# Tuning a nanobody against an antibiotic biosynthesis monooxygenase

The starting design was a 121-residue nanobody that found no settled way to sit on its target, an antibiotic biosynthesis monooxygenase from a Steroidobacteraceae bacterium. All structures and binding effects described here were computed, not measured.

Target sequence: MYRIVWEYDVRPEQITQFEQVYSSEGLWAQFFRNSADYIGTELFRATGETRRYITLDRWRSRAAYEAFRKTFAADYAHLDEWCERLVEHERTLGVTDDGKD

Starting nanobody: EVQLVESGGGTVQPGGSLRLSCEVSGTIFRDRNNGWDRQAPGKQRELVATILIRFGTLYADSVKGRFAISRDKDKNTVYLEMNNLKPEDTAVYYCDVGDYDDDTGDSDHSWGQGTQVTVSS

Residues are numbered sequentially along each chain, not by an antibody scheme. The binder's three variable loops are CDR1, CDR2 and CDR3. Each design was made from the running best and compared with it.

## 1. T50Y+S107R

Binder Thr50 in CDR2 became tyrosine and Ser107 in CDR3 became arginine; neither original residue had identifiable partners. Predicted binding was weaker than for the starting design. The pose remained uncertain, and the loss could not be assigned to either of the larger side chains.

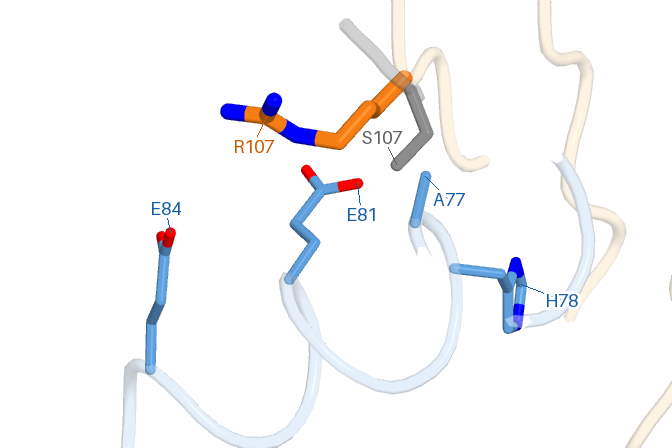
S107R is shown with target Ala77, His78, Glu81 and Glu84, with the old side chain gray, the new one orange and target residues blue. Dashes in these pictures mark polar contacts in a single prediction; the discussion ignores those that don't recur across predictions.

## 2. S107N

Binder Ser107, with no known contacts, changed to asparagine. The model found this design about as likely to bind. Trading a hydroxyl for an amide left the nanobody's placement unresolved.

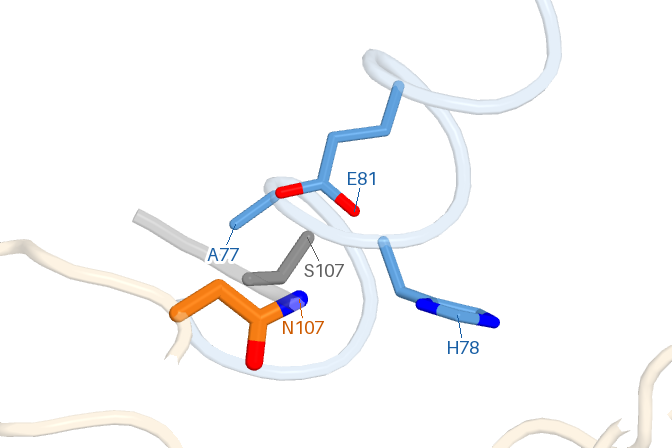
S107N is shown with target Ala77, His78 and Glu81.

## 3. N33Y

In CDR1, tyrosine replaced binder Asn33, whose partners were also unknown. Predicted binding hardly moved. The aromatic ring offered more surface to bury, but no reliable interface formed.

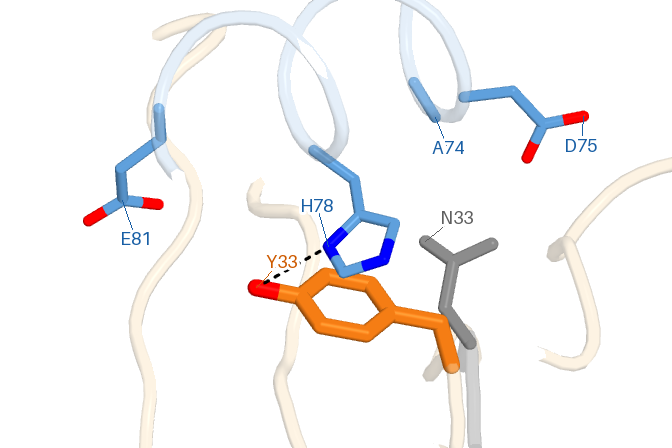
N33Y appears beside target Ala74, Asp75, His78 and Glu81.

## 4. L58R

Binder Leu58, a CDR2 residue without assignable contacts, became arginine. The prediction was essentially unchanged. A long, positively charged side chain was tolerated, although the complex stayed too uncertain to show why.

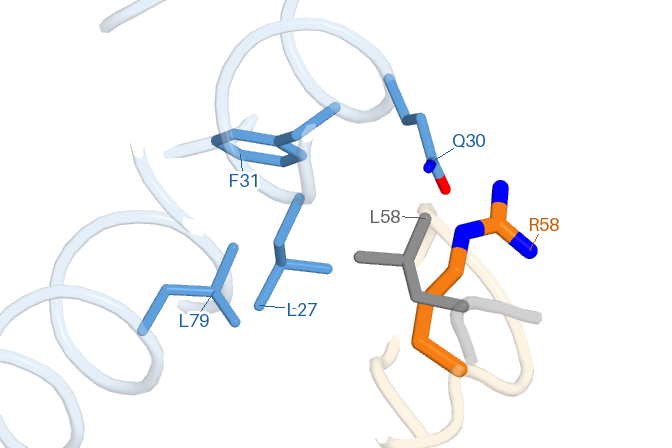
L58R is drawn with target Leu27, Gln30, Phe31 and Leu79.

## 5. L58S

The same binder leucine was shortened to serine. By the model, this design was less likely to bind, and it had no dependable pose. Since arginine had been tolerated, the loss may have come from removing the aliphatic bulk that leucine and arginine share.

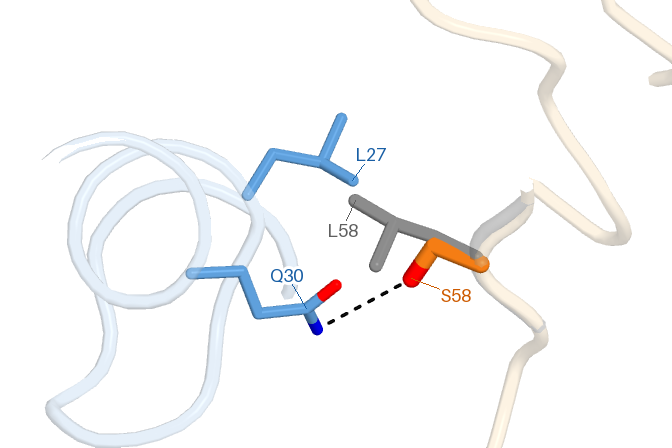
L58S is shown near target Leu27 and Gln30, with the old binder laid onto the new pose.

## 6. N33H

Histidine took the place of binder Asn33, which had no defined partners. Predicted binding stayed about level, so the change was not kept. Contacts could nevertheless be read: His33 lay against target Ala74 and His78 and hydrogen-bonded to Asp75. A more definite pose did not by itself make a better design.

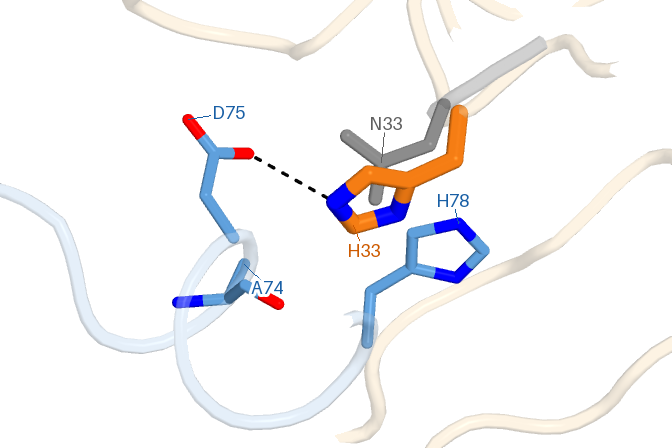
N33H appears with target Ala74, Asp75 and His78.

## 7. Y100L

Binder Tyr100 in CDR3, with no established place on the target, became leucine. Predicted binding weakened. The change removed an aromatic ring and a hydroxyl, but there were no trustworthy contacts to explain the loss.

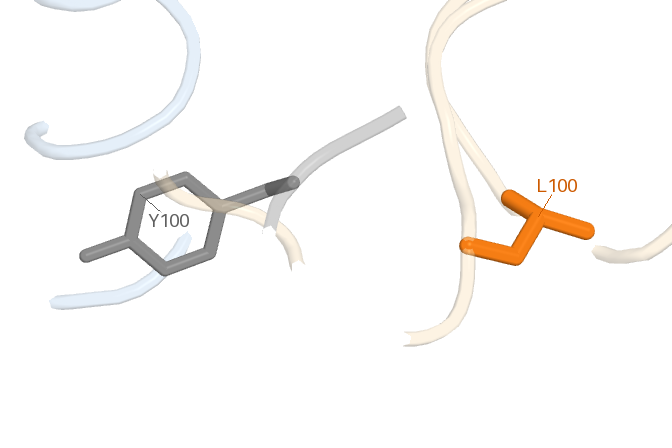
Y100L is shown with the old binder laid onto the new pose and no target residue close enough to draw.

## 8. N33Y+L52R

Tyrosine at binder position 33 was paired with arginine in place of CDR2 Leu52; neither old residue had clear partners. The pair was less likely to bind, by the model, and its placement was unresolved. Because N33Y alone had been neutral, L52R was the likelier cause, by itself or in combination.

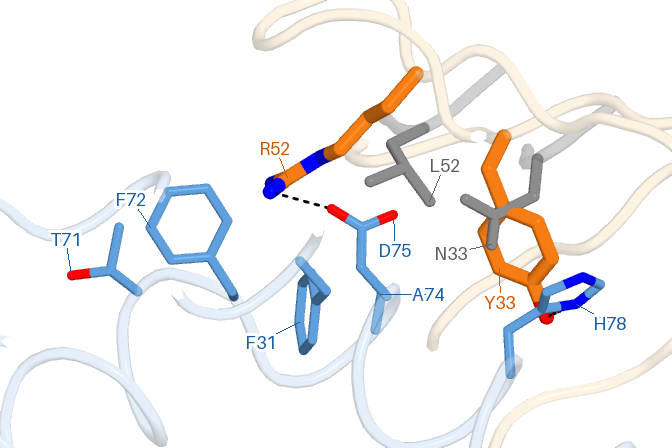
N33Y+L52R is drawn with target Phe31, Thr71, Phe72, Ala74, Asp75 and His78.

## 9. L52I

Binder Leu52, still without known contacts, became its isomer isoleucine. The result was weaker predicted binding, with no firm pose. Both side chains are hydrophobic and equal in size, so branching next to the backbone may have been a poor fit here.

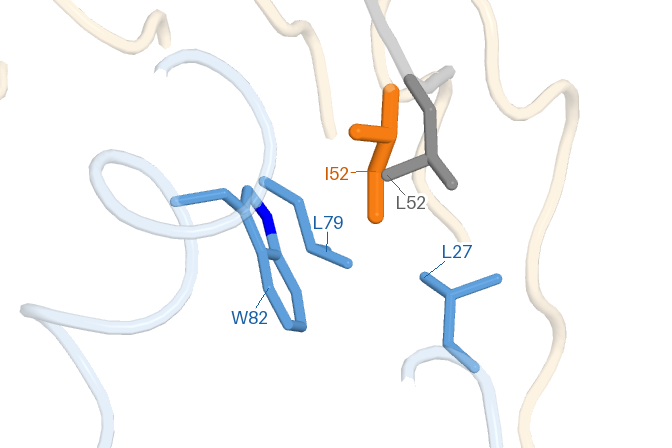
L52I is shown near target Leu27, Leu79 and Trp82, with the old binder laid onto the new pose.

## 10. Y100N

Asparagine replaced binder Tyr100, whose partners remained undefined. The model judged this design less likely to bind. No reliable contacts emerged, but losses with both a hydrophobic and a polar replacement suggested that tyrosine's ring or reach mattered.

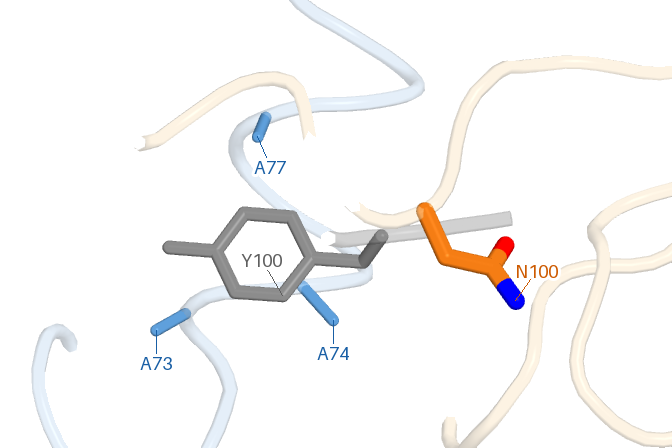
Y100N appears beside target Ala73, Ala74 and Ala77.

## 11. S107T

Binder Ser107, unplaced in the starting design, gained a methyl group by becoming threonine. Predicted binding was much the same, and the starting design remained the running best. Thr107 only grazed target Ala77, probably too lightly to matter.

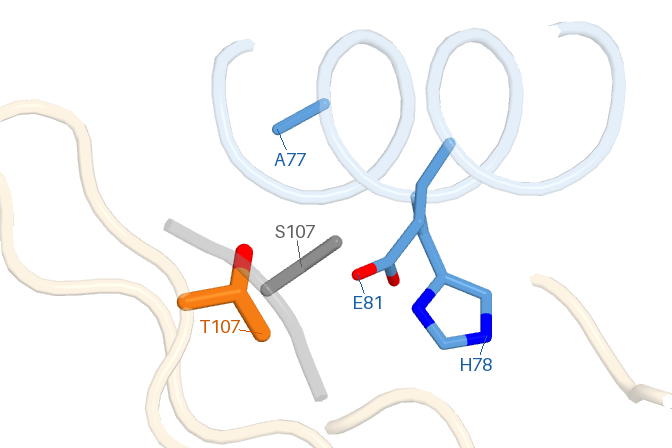
S107T is drawn with target Ala77, His78 and Glu81.

## 12. F55A+D106Y

Binder Phe55 in CDR2 became alanine and Asp106 in CDR3 became tyrosine; neither had identifiable contacts beforehand. Predicted binding was far stronger, and this design became the running best.

Ala55 nestled against target Phe31 and Phe72, and its backbone hydrogen-bonded to target Asp75. Binder Tyr106 made no consistent contact with the target. Plausibly, the small methyl group let CDR2 approach an aromatic surface where phenylalanine had been too bulky. However, replacing Asp106 could also have reshaped CDR3 or eased repulsion from acidic target residues. Neither change was tried alone, so the credit belonged to the pair.

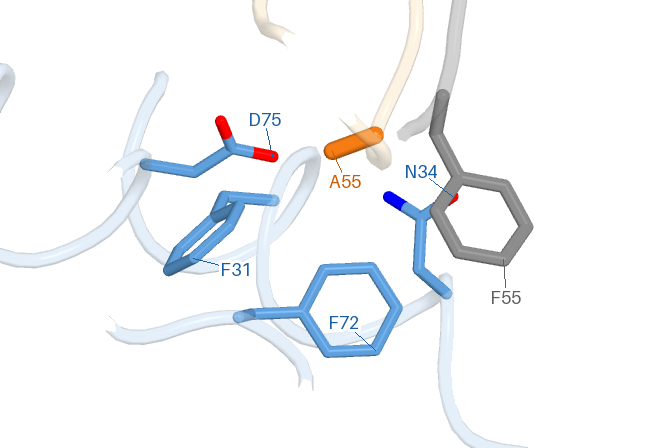
F55A is shown with target Phe31, Asn34, Phe72 and Asp75.

## 13. L52K

In the running best, binder Leu52 rested against target Phe31 and Asp75. Changing it to lysine made the design far less likely to bind, by the model.

Lys52 still touched Asp75 and hydrogen-bonded to target His78, but no longer met Phe31. Binder Leu58 also lost target Leu79, and the backbone of binder Leu47 lost its hydrogen bond to target Gln17. A charge at this partly hydrophobic spot probably disturbed the wider fit, despite the acidic neighbour.

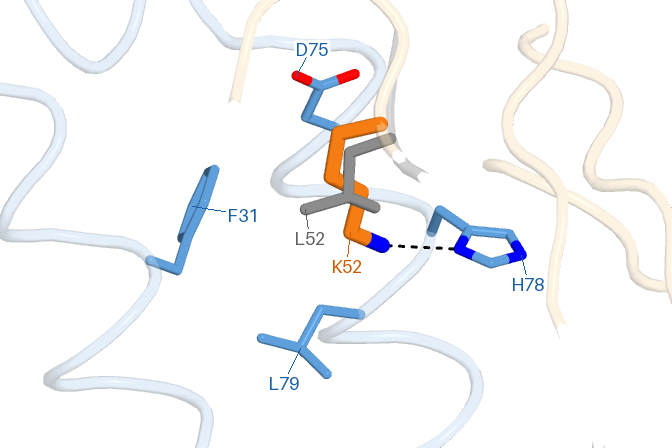
L52K appears among target Phe31, Asp75, His78 and Leu79.

## 14. N33S+G98N

Binder Asn33, which hydrogen-bonded to target Asp75 and leaned on His78, became serine. Binder Gly98 in CDR3, which just brushed His78, became asparagine. Together they gave weaker predicted binding.

Both new residues touched and hydrogen-bonded to target His78, and Asn98 also bonded to target Glu81. Further hydrogen bonds joined binder Thr50 to His78 and binder Ser107 to Glu81. Yet position 33 lost its bond to Asp75, and binder His109 lost both its packing against His78 and its bond to that residue's backbone. Polar groups must shed water to pair up, so the new bonds may not have repaid what they displaced. The two changes' effects could not be separated.

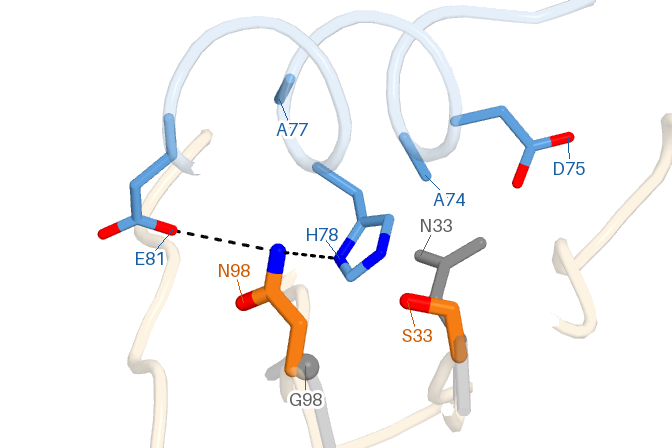
N33S+G98N is drawn with target Ala74, Asp75, Ala77, His78 and Glu81.

## 15. L52F

Phenylalanine replaced binder Leu52, which touched target Phe31 and Asp75. By the model, this design was more likely to bind, and it became the running best.

Phe52 kept both contacts and also reached target Leu79, suggesting that the ring filled the hydrophobic patch more completely. Its neighbours adjusted: binder Leu58 shifted from target Leu79 to Leu27, and binder Asn33 moved its hydrogen bond from Asp75 to the backbone of target Ala74. The gain came even though binder Tyr59 lost a backbone hydrogen bond to target Gln30 and binder Asp108 approached the similarly charged target Glu81.

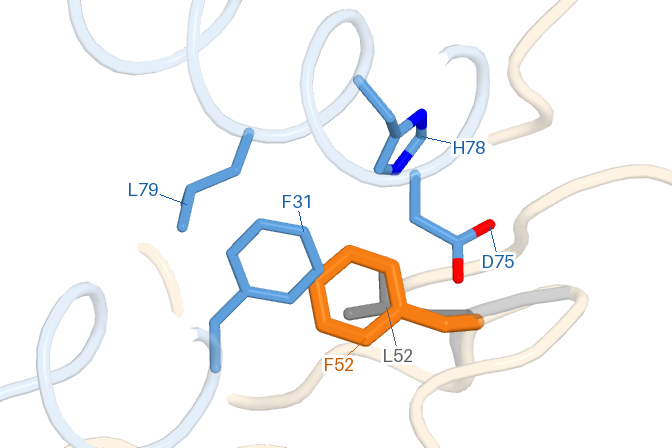
L52F is shown with target Phe31, Asp75, His78 and Leu79.

## 16. S107R

Binder Ser107, lying against target Ala77, became arginine. Predicted binding showed little difference, and the change was not kept. Arg107 touched the same alanine and formed no salt bridge. The close approach of binder Asp108 to target Glu81 disappeared, but so did binder His109's hydrogen bond to the target His78 backbone, so the effects may have cancelled.

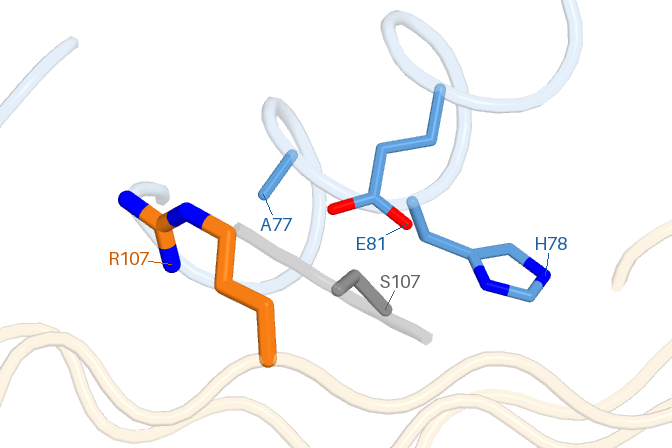
S107R appears beside target Ala77, His78 and Glu81.

## 17. R54Q

Glutamine replaced binder Arg54 in CDR2. The arginine had touched target Thr71 and Phe72, hydrogen-bonded to the Thr71 backbone, and bonded through its own backbone to target Asp75. The design was about as likely to bind, by the model, and the running best stood.

Gln54 lost Thr71 but retained Phe72 and the backbone bond to Asp75, while binder Asp108 no longer sat close to target Glu81. Arginine's charge and its hold on Thr71 therefore seemed dispensable.

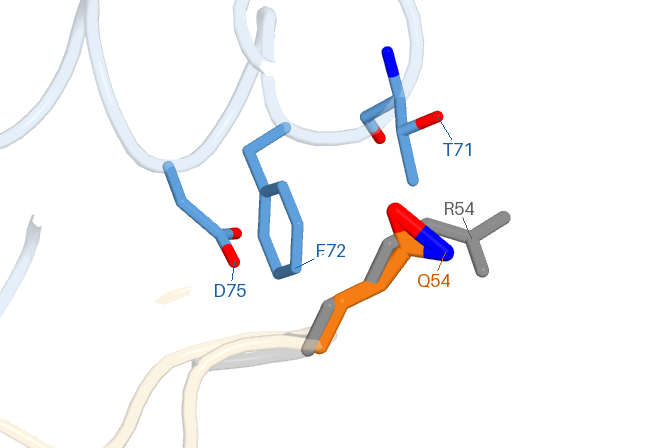
R54Q is drawn with target Thr71, Phe72 and Asp75.

## 18. F52S

Binder Phe52, in contact with target Phe31, Asp75 and Leu79, became serine. Predicted binding was far weaker.

Ser52 hydrogen-bonded to Asp75 but gave up the ring's packing. Binder Ile53 and Arg54 lost their backbone bonds to Asp75, and Arg54 stopped resting on target Thr71. New contacts from binder Asn33 and Ala55 to Asp75, and a restored bond from binder Tyr59 to target Gln30, did not compensate. The ring probably both covered hydrophobic surface and held CDR2 in position around Asp75.

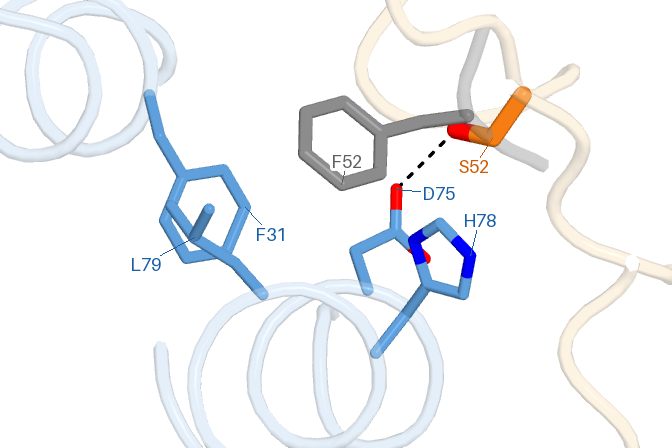
F52S appears among target Phe31, Asp75, His78 and Leu79.

## 19. L58I

Binder Leu58, which lay against target Leu27, Gln30 and Phe31, became isoleucine. Predicted binding was stronger, and the change was kept.

Ile58 held those contacts and added target Leu79. Binder Tyr59 regained its backbone hydrogen bond to Gln30, and binder Asp108 was no longer close to target Glu81. With size and hydrophobicity nearly unchanged, the likely explanation was a shape that fitted better beside binder Phe52.

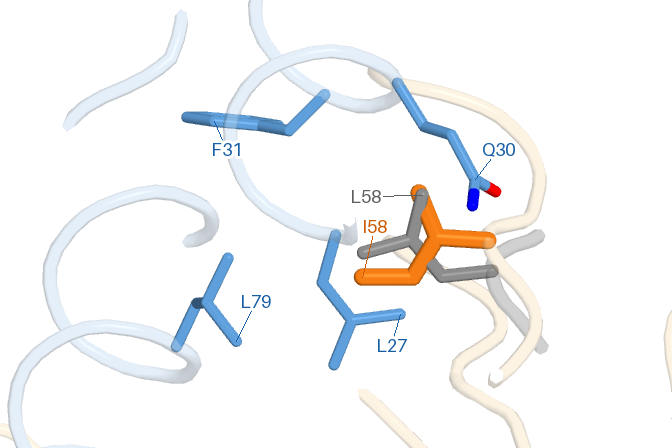
L58I is shown with target Leu27, Gln30, Phe31 and Leu79.

## The overall best design

Design 19, carrying L52F+F55A+L58I+D106Y, was the overall best. It had a well-defined modelled interface and far stronger predicted binding than the start.

Final nanobody: EVQLVESGGGTVQPGGSLRLSCEVSGTIFRDRNNGWDRQAPGKQRELVATIFIRAGTIYADSVKGRFAISRDKDKNTVYLEMNNLKPEDTAVYYCDVGDYDDDTGYSDHSWGQGTQVTVSS

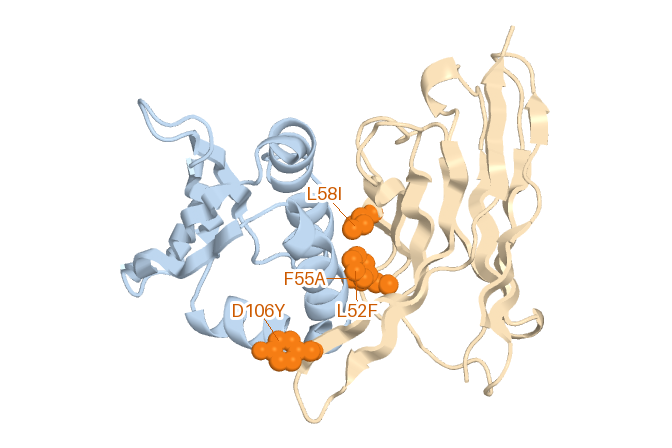
The final complex is shown with the target pale blue, the binder pale orange and side chains that differ from the start as orange spheres.

## What this target wants from a binder

The predictions favored a CDR2 that fitted closely against a helical surface built around target Leu27, Phe31, Phe72 and Leu79. Binder position 52 did best with an aromatic ring, and position 58 with the branched hydrophobic isoleucine. Small alanine suited position 55, although its benefit was seen only together with Tyr106. Beside this hydrophobic patch, target Asp75 hydrogen-bonded to the backbone of binder residues 53 to 55, so the loop's shape probably mattered along with its side chains.

Other binder residues extended the interface. Asn33, Asp96 and His109 engaged target His78, and Tyr100 covered target Ala73, Ala74 and Ala77. In the framework, Asp37 and Leu47 met target Trp82, while Gln44 reached target Glu13 and Gln14; these positions were never varied. Binder positions 54 and 107 tolerated the single changes tried, without gain.

The predictions argued against charged, small polar or beta-branched residues at binder position 52 and, in the starting design, against serine at 58 or smaller replacements for Tyr100. Overall, they favored snug hydrophobic packing that preserved the backbone bonds to target Asp75 over extra hydrogen bonds gained at the cost of existing contacts.